Nanobody edits against a DUF3037 domain-containing protein

The site on this DUF3037 domain-containing protein from Burkholderiales mixes nonpolar helix faces and aromatic strand residues with charged and polar groups. A nanobody must cover the greasy surface without burying polar atoms that lack partners. All structures and binding effects reported here come from computation, not experiment.

Target sequence: MDMTKFYEYVVLRLAPDAIRGESINVGLAIFPQGESPVTRISASLAKVRQLDASWNSSRADRFRDAVQEIIADENRPIVERISLLAALGYCLPGEPGFFYASPATLAEEIRLVEAQYITAKNEPSRRAPRSKLHHEIAQRFKSMELLGKTADDLLDHLVVPHVSIPGTPDLKADFVYKNGVYRITQTLDYRVSSQGARQKIAEACTKVTAAQQGQKVWGDTTMKFALVCVPREVADIADSHLDLLYASGFKIFHADKAKDLAAYHAEAFAH

Starting nanobody: QVQLQESGGGLVQPGGSLRLSCAASGTTGSLPVMGWYRQAPGKERELVASILLNDNTIYAESVEGRFTISRDNVKNTLYLQMNSLKPEDTAMYYCRDNVSLSWGQGTQVTVSS

Structure prediction before any mutation:
């Protein structure tokens, strides 16, 4: 009997040199509903050794044991266990990722998550990779001489990327612009596999939440925009996510359509 | 495969209240992102309310303050409490799991004097 089951996960990370702040994805902690959590560490120790040459199987075992001790404490809610892992630098803070699987599909779903985060080509650098769409939009703002660097640039009517919402630093807007009224622009890039598109629900929820909090902080007149890229093959998945944005008051524009980009620019930068 | 069954629709006068329920089966766990949609005659289906991953809620502007979404993770059931109902709330109401993309069959709500 195939019973579809909900799984939560967190990407396990190491930052061997805390001063430089570089981190590398090394595995997953997986929280099956109604079952004991499991840890899966990447078999490729070579990636970690490129960042820290002293990394070895003994240190990997100690890391696995420390993570397992935290995640196995079923007297703590999963959110608190993730917070403890994050406090030790073993994951990013925030909400877990998730997927659905039956017993027949579980191994494949886990492999897909590992392919996205663990086994993909990895450069030891930034902790939060930016989407291709975010980069493309930032370059367009830069070519228009509209791109700022810091929150002070909002006073000069520039678009500032990666703005933390005041009072909630874990919630970020992809772009913020202020000219009288604040305008939040979030990006969602569905130019990924079908599994990657399904996983974007977590990103969509976070970006809705960030914009809701931004509206509370900057005022009810704050405008909310989304720039999206949605290939036809994942449109049904993306539409289910975009419904959340529509209901939350976002105006949505397709970044791969010139008329939509022009309409976005006209609305987002109106006086 | 997640299966959803709505109930609780009916005929009610303006200003009245209804509570919709959506029972989920085909999963042993909670469903982290669920919502209520509605489709009025001649209109497109629209999201009315949703519960998100962190139990954050969103509401369409037309229903905010009047409708309340909630869930019972033990029963795996999603609820929509609808108060101060108006004729424009008349629609077929659907439950959806936004992760699996599953839909329920719908339950009719009719607000008429």
């Amino acid at each position: 009997m195939d019973m579809t089951k909900f799984y939560e996960y967190v990407v396990l990370r190491l930052a061997p040199d805390a001063i430089r702040g570089e981190s590398i994805n090394v595995g997953l902690a997986i929280f099956p509903q109604g079952e004991s959590p499991v840890t899966r560490i990447s078999a490729s120790l070579a990636k970690v050794r490129q960042l820290d040459a002293s990394w070895n199987s003994s240190r990997a075992d100690r890391f696995r044991d420390a993570v397992q001790e935290i995640i196995a404490d079923e007297n703590r809610p999963i959110v608190e266990r993730i917070s403890l892992l994050a406090a030790l630098g073993y994951c990013l803070p925030g909400e877990p990722g998730f997927f659905y699987a039956s017993p027949a599909t579980l191994a494949e779903e886990i492999r897909l998550v590992e392919a996205q985060y663990i086994t993909a080509k990895n450069e030891p650098s930034r902790r939060a990779p930016r989407s291709k769409l975010h980069h493309e939009i930032a370059q367009r703002f830069k070519s228009m001489e509209l791109l700022g660097k810091t929150a002070d640039d909002l006073l000069d009517h520039l678009v500032v990327p990666h703005v933390s919402i005041p009072g909630t630093p874990d919630l970020k807007a992809d772009f913020v612009y202020k000219n009288g009224v604040y305008r939040i622009t979030q990006t969602l890039d569905y130019r990924v596999s079908s599994q990657g598109a399904r996983q974007k629900i977590a990103e969509a929820c976070t970006k809705v939440t960030a914009a809701q909090q931004g509206q509370k902080v900057w005022g009810d007149t704050t405008m909310k925009f989304a720039l999206v890229c949605v290939p036809r093959e994942v449109a049904d998945i993306a539409d289910s996510h975009l419904d959340l944005l529509y209901a939350s008051g976002f105006k949505i524009f397709h970044a791969d359509k010139a008329k939509d980009l022009a309409a976005y620019h006209a609305e987002a930068f109106a006086h | 495969q997640v299966q959803l069954q709505e109930s609780g629709g009916g005929l009610v006068q303006p200003g009245g209240s209804l509570r919709l329920s959506c029972a989920a089966s085909g999963t042993t766990g909670s469903l982290p992102v669920m919502g209520w949609y509605r489709q009025a005659p001649g209109k497109e289906r629209e999201l009315v309310a949703s519960i998100l991953l962190n139990d954050n809620t969103i509401y369409a502007e037309s229903v905010e303050g009047r409708f309340t979404i909630s869930r019972d993770n033990v029963k795996n059931t999603l609820y929509l409490q609808m108060n101060s109902l108006k004729p424009e709330d008349t629609a077929m109401y659907y439950c959806r799991d936004n992760v699996s993309l599953s839909w329920g069959q719908g339950t009719q709500v009719t607000v008429s004097s």

Both chains are numbered sequentially, without an antibody numbering scheme. Every edit is in the binder, and each round starts from the parent, the best design so far.

Round 1 combines G26N and T28I in the CDR1 loop with N54T in CDR2. Binder Gly26 grazes target Met3 and Thr4, Thr28 rests on Met3, and Asn54 brushes target Glu95. The variant comes out far behind in the prediction and is dropped. It cannot be placed reliably, so contacts offer no explanation.

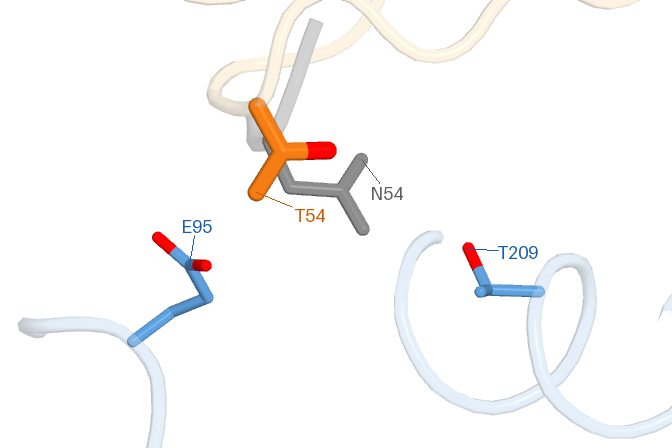
N54T, overlaid on the parent's pose near Glu95 and Thr209, with the old side chain gray, the new one orange and target residues blue. Throughout, dashed lines are the polar contacts of just the one model drawn; the discussion ignores those that don't recur across predictions.

Round 2 makes T28I, G29W and L52I. Binder Thr28 lies against target Met3, Gly29 skims Gln33, and Leu52 sits on Cys205 and Leu244. Predicted affinity is much higher, and this becomes the parent. Ile28 has no stable contact, but Trp29 meets target Phe6, Ile52 adds Val208, and the binder's unedited Ile58 gains Val208, Ala247 and Ser248. Broader nonpolar packing probably helps, though no single edit can be credited.

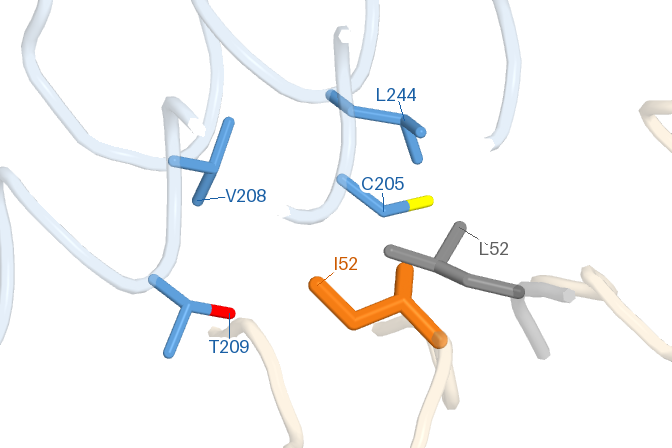
L52I with target Cys205, Val208, Thr209 and Leu244.

Round 3 pairs P32S in CDR1 with N98L in CDR3. Binder Pro32 now has no consistent contact, while Asn98 hydrogen-bonds to target Ser240. The pair is predicted to bind better and is carried forward. Ser32 stays unengaged, Leu98 trades the hydrogen bonds for packing on target Leu244, and binder Arg96 loses its salt bridge to target Asp243. Covering leucine may outweigh those polar links, although Ser32 could also contribute.

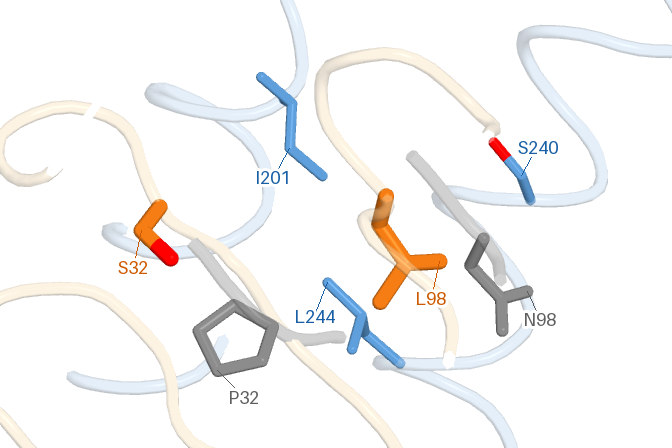
N98L and P32S with target Ile201, Ser240 and Leu244.

Round 4 tests V99F in CDR3, where valine nestles against target Phe6 and Phe98. The variant is expected to be a much weaker binder and is discarded. The ring moves to target Arg198 and the pose shifts. The Arg96 salt bridge returns, but binder Asn56 and Thr57 lose hydrogen bonds to target Thr209 and Gln212. Phenylalanine is probably too large for valine's place.

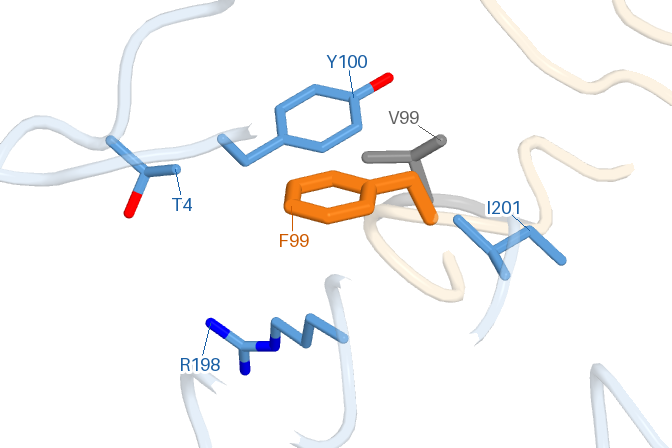
V99F near target Tyr100, Arg198 and Ile201, with the old binder overlaid on the new pose.

Round 5 introduces G26N, I28F and I58F. Binder Gly26 is free of the target, Ile28 now touches target Phe6, and Ile58 in CDR2 spans Val208, Leu244, Ala247 and Ser248. Predicted affinity is far lower, so the parent stands. Asn26 grazes target Ile78, and Phe28 reaches Glu8, Val79, Glu95 and Pro96. Phe58 gains Gln212 but leaves Leu244 and Ala247, while binder Thr57 loses its bond to Gln212. Disturbed helix packing may outweigh the CDR1 gains.

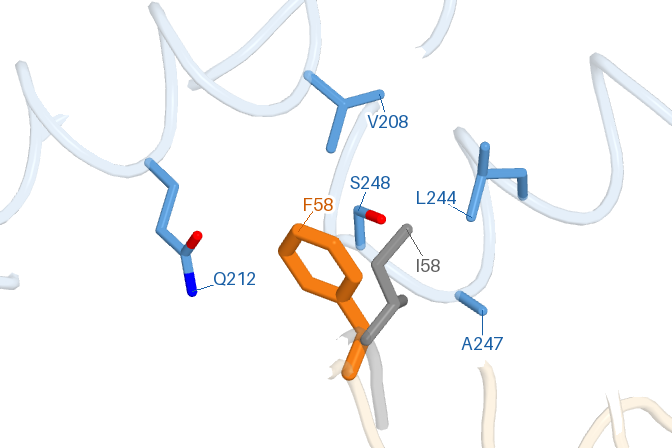
I58F with target Val208, Gln212, Leu244, Ala247 and Ser248.

Round 6 applies L31H, Y59V and R96Y. Binder Leu31 has no lasting contact, Tyr59 brushes target Ala247, and Arg96 lies loosely by Ser240 and Asp243. By the model, the variant is much less likely to bind, and it is set aside. In a shifted pose, His31 meets target Ile78, Val79 and Pro96, Val59 still brushes Ala247, and Tyr96 rests on Ser240. Placing polar histidine among nonpolar residues or removing the charge near Asp243 could be costly.

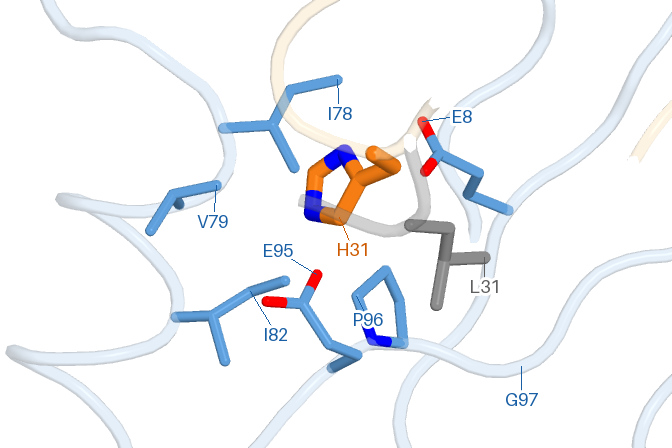
L31H with target Ile78, Val79, Ile82 and Pro96.

Round 7 makes I58L alone, replacing the isoleucine that covers target Val208, Leu244, Ala247 and Ser248. The design is predicted to bind far worse and is not kept. Leucine holds only Val208 and Leu244, and the pose moves. Because the two side chains are isomers, branching shape likely matters here.

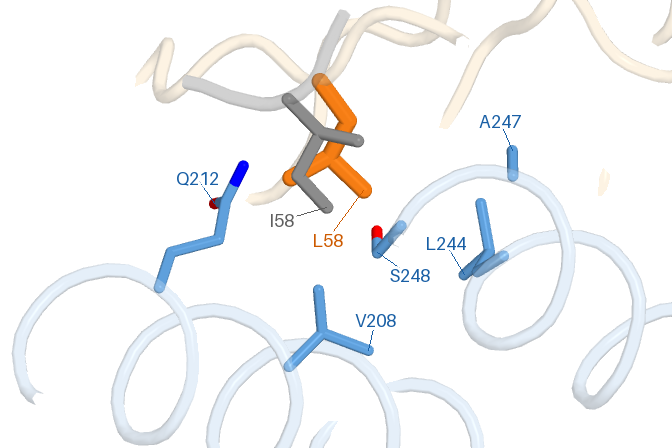
I58L with target Val208, Leu244, Ala247 and Ser248.

Round 8 joins G26R, at a glycine with no steady partner, to I58L on the same helix patch. This variant falls far behind in the prediction, leaving the parent in place. Arg26 only skims target Phe6 and Gln33, and Leu58 again misses Ala247 and Ser248. The leucine alone could account for the loss.

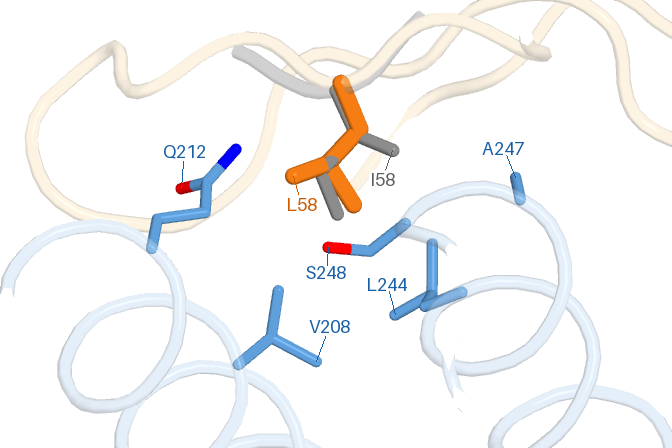
I58L in the double variant, with target Val208, Leu244, Ala247 and Ser248.

Round 9 tests N56S in CDR2, where asparagine hydrogen-bonds to target Thr209. Predicted affinity is lower, and the edit is dropped. Serine hardly reaches Thr209, and gains elsewhere, including a bond from binder Thr27 to target Glu8, do not compensate. Its side chain is probably too short.

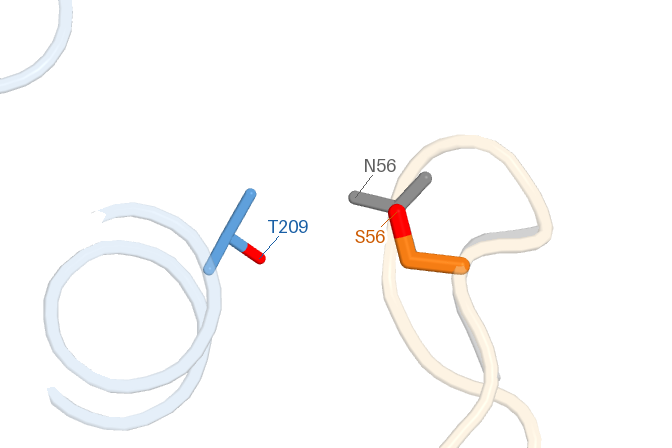
N56S beside target Thr209, with the old binder overlaid on the new pose.

Round 10 makes V33M in CDR1, where valine sits on target Ile201 and Cys205. The variant is far less likely to bind, by the model, and is rejected. No dependable pose emerges, so crowding by the longer chain is only a guess.

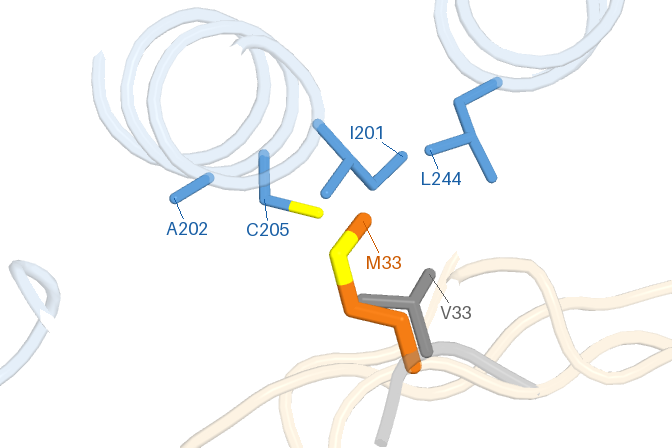
V33M overlaid on the parent's pose near target Ile201, Ala202, Cys205 and Leu244.

Round 11 combines N56L with S100L. Binder Asn56 bonds to target Thr209, and Ser100 in CDR3 grazes target Tyr100. A much weaker binder is expected, and the parent remains. Leu56 touches Thr209 but cannot hydrogen-bond through its side chain, and Leu100 finds no partner. The pose shifts, parting binder Thr57 from target Gln212 and binder Val99 from target Phe6. Losing the polar anchor plausibly contributes.

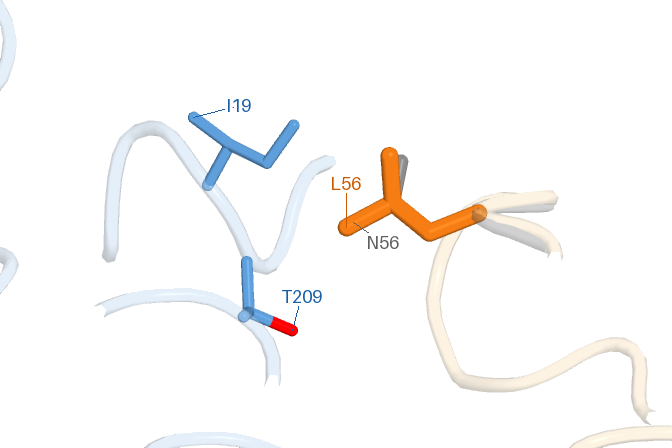
N56L near target Ile19 and Thr209, with the old binder overlaid on the new pose.

Round 12 introduces I28H, V33Y and I52L. Binder Ile28 contacts target Phe6, Val33 contacts Ile201 and Cys205, and Ile52 contacts Cys205 and Leu244. The set comes out far behind in the prediction and is discarded. His28 keeps Phe6 and Tyr33 adds target Phe98 and Ala202, but Leu52 loses Leu244. Binder Leu53 leaves Ala202 and Cys205, and Asn56 loses its bond to Thr209. The bulky tyrosine may displace CDR2.

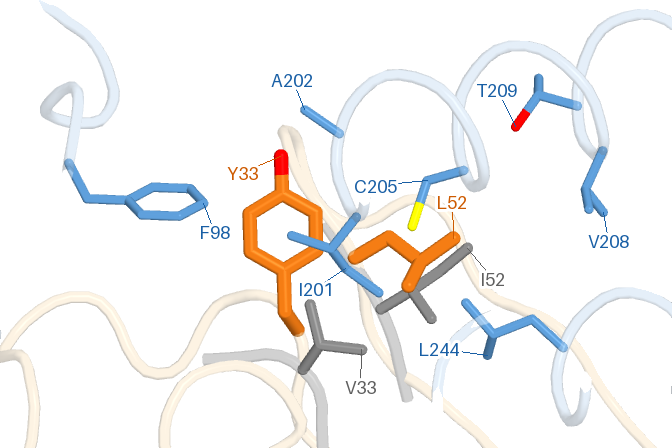
V33Y and I52L with target Phe98, Ile201, Ala202, Cys205 and Leu244.

Round 13 tests V99S at the valine lying against target Phe6 and Phe98. It is predicted to bind worse and is not retained. Serine leaves both rings and merely brushes target Ile201, though the Arg96 salt bridge reappears. Together with round 4, this suggests a need for a compact nonpolar group.

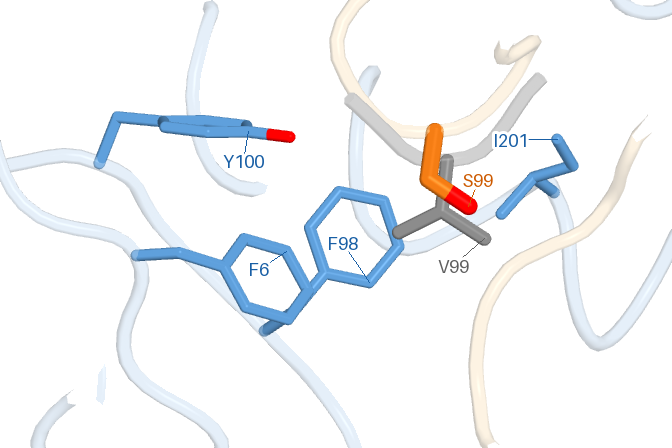
V99S with target Phe6, Phe98, Tyr100 and Ile201.

Round 14 makes I28Y, W29L and N56Q. Binder Ile28 touches target Phe6, Trp29 now lies on Val79, and Asn56 bonds to Thr209. Predicted affinity is lower, so the parent is unchanged. Gln56 preserves the bond, but Tyr28 and Leu29 disengage. In the shifted pose, binder Val99 leaves target Phe6 and Phe98, and Thr57 leaves Gln212. These losses probably outweigh bonds regained at target Ser240 and Asp243.

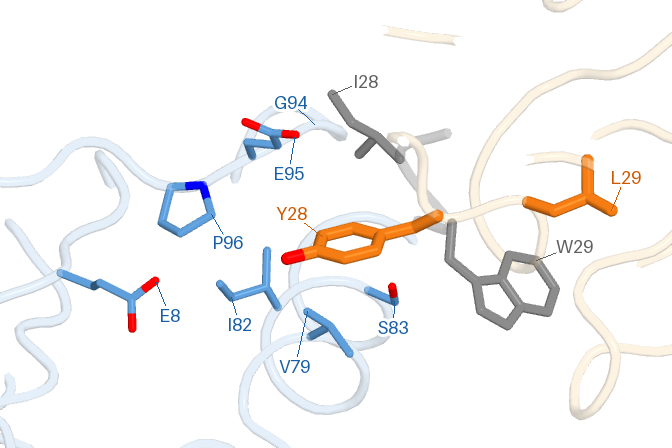
W29L and I28Y with target Glu8, Val79, Ile82 and Pro96.

Round 15 tests N54F, at a CDR2 asparagine with no regular target contact. The variant comes out ahead in the prediction and becomes the parent. As the pose adjusts, Phe54 settles among target Glu8, Tyr9, Val10, Phe31, Ile78, Ile82 and Pro96, and its backbone bonds to Glu8. Binder Ser30 and Ser32 also engage target Phe6. Filling this largely nonpolar pocket likely explains the gain.

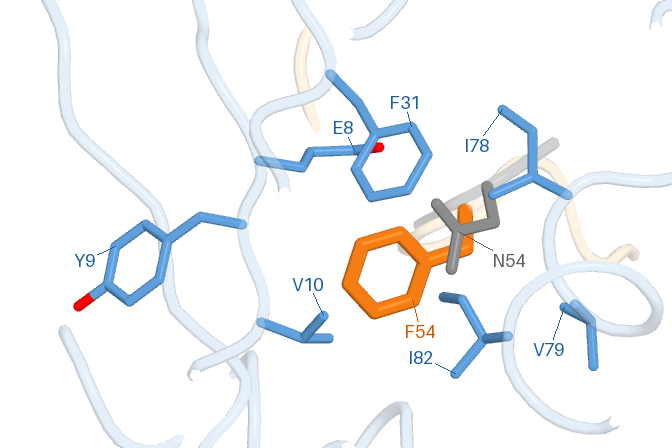
N54F among target Glu8, Tyr9, Val10, Phe31, Ile78 and Ile82, with the old binder overlaid on the new pose.

Round 16 makes F54Y, adding a hydroxyl to the ring in that pocket. The variant is expected to be a weaker binder and is dropped. Tyr54 only grazes target Gly94 and Pro96, the pose shifts, and binder Ser30 and Ser32 lose their new contacts. The pocket apparently lacks room or a partner for the hydroxyl.

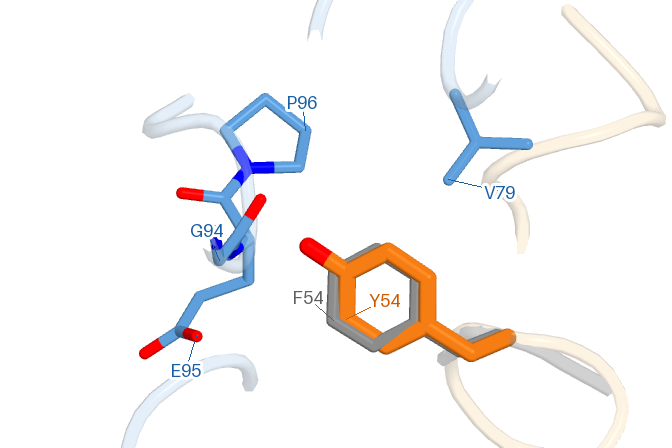
F54Y near target Val79, Gly94, Glu95 and Pro96, with the old binder overlaid on the new pose.

The best design is the round 15 variant, carrying T28I, G29W, P32S, L52I, N54F and N98L. Its interface is modelled confidently, and its predicted affinity is far higher than the starting nanobody's.

Final sequence: QVQLQESGGGLVQPGGSLRLSCAASGTIWSLSVMGWYRQAPGKERELVASIILFDNTIYAESVEGRFTISRDNVKNTLYLQMNSLKPEDTAMYYCRDLVSLSWGQGTQVTVSS

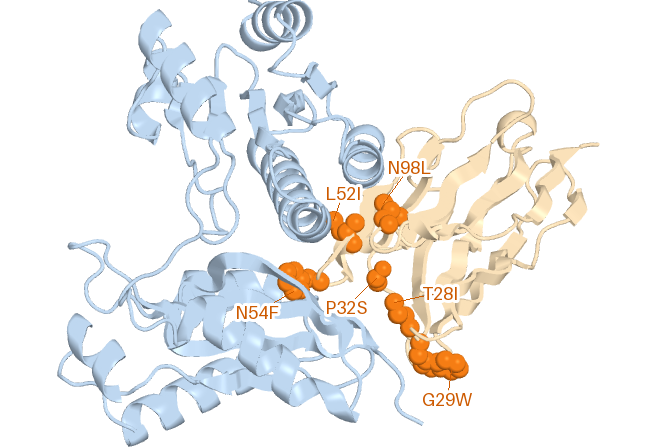
The final complex, with the target pale blue, the binder pale orange and side chains that differ from the start as orange spheres.

The predictions favor closely fitted nonpolar side chains flanked by polar anchors. Single edits support phenylalanine at binder position 54 in the pocket around target Val10 and Phe31, isoleucine at 58 across Val208 and Leu244, valine at 33 on Ile201 and Cys205, valine at 99 against the target's aromatic strands, and asparagine at 56 for Thr209. Binder Ile28, Trp29, Ser32, Ile52 and Leu98 are supported only in combination. The final model also bonds binder Thr57 to target Gln212, and binder Tyr37 and Arg96 to Asp243, although regaining the salt bridge rescues no variant. The predictions disfavor extra bulk at 33 or 99, serine at 56 or 99, altered branching at 58, and a hydroxyl on the ring at 54.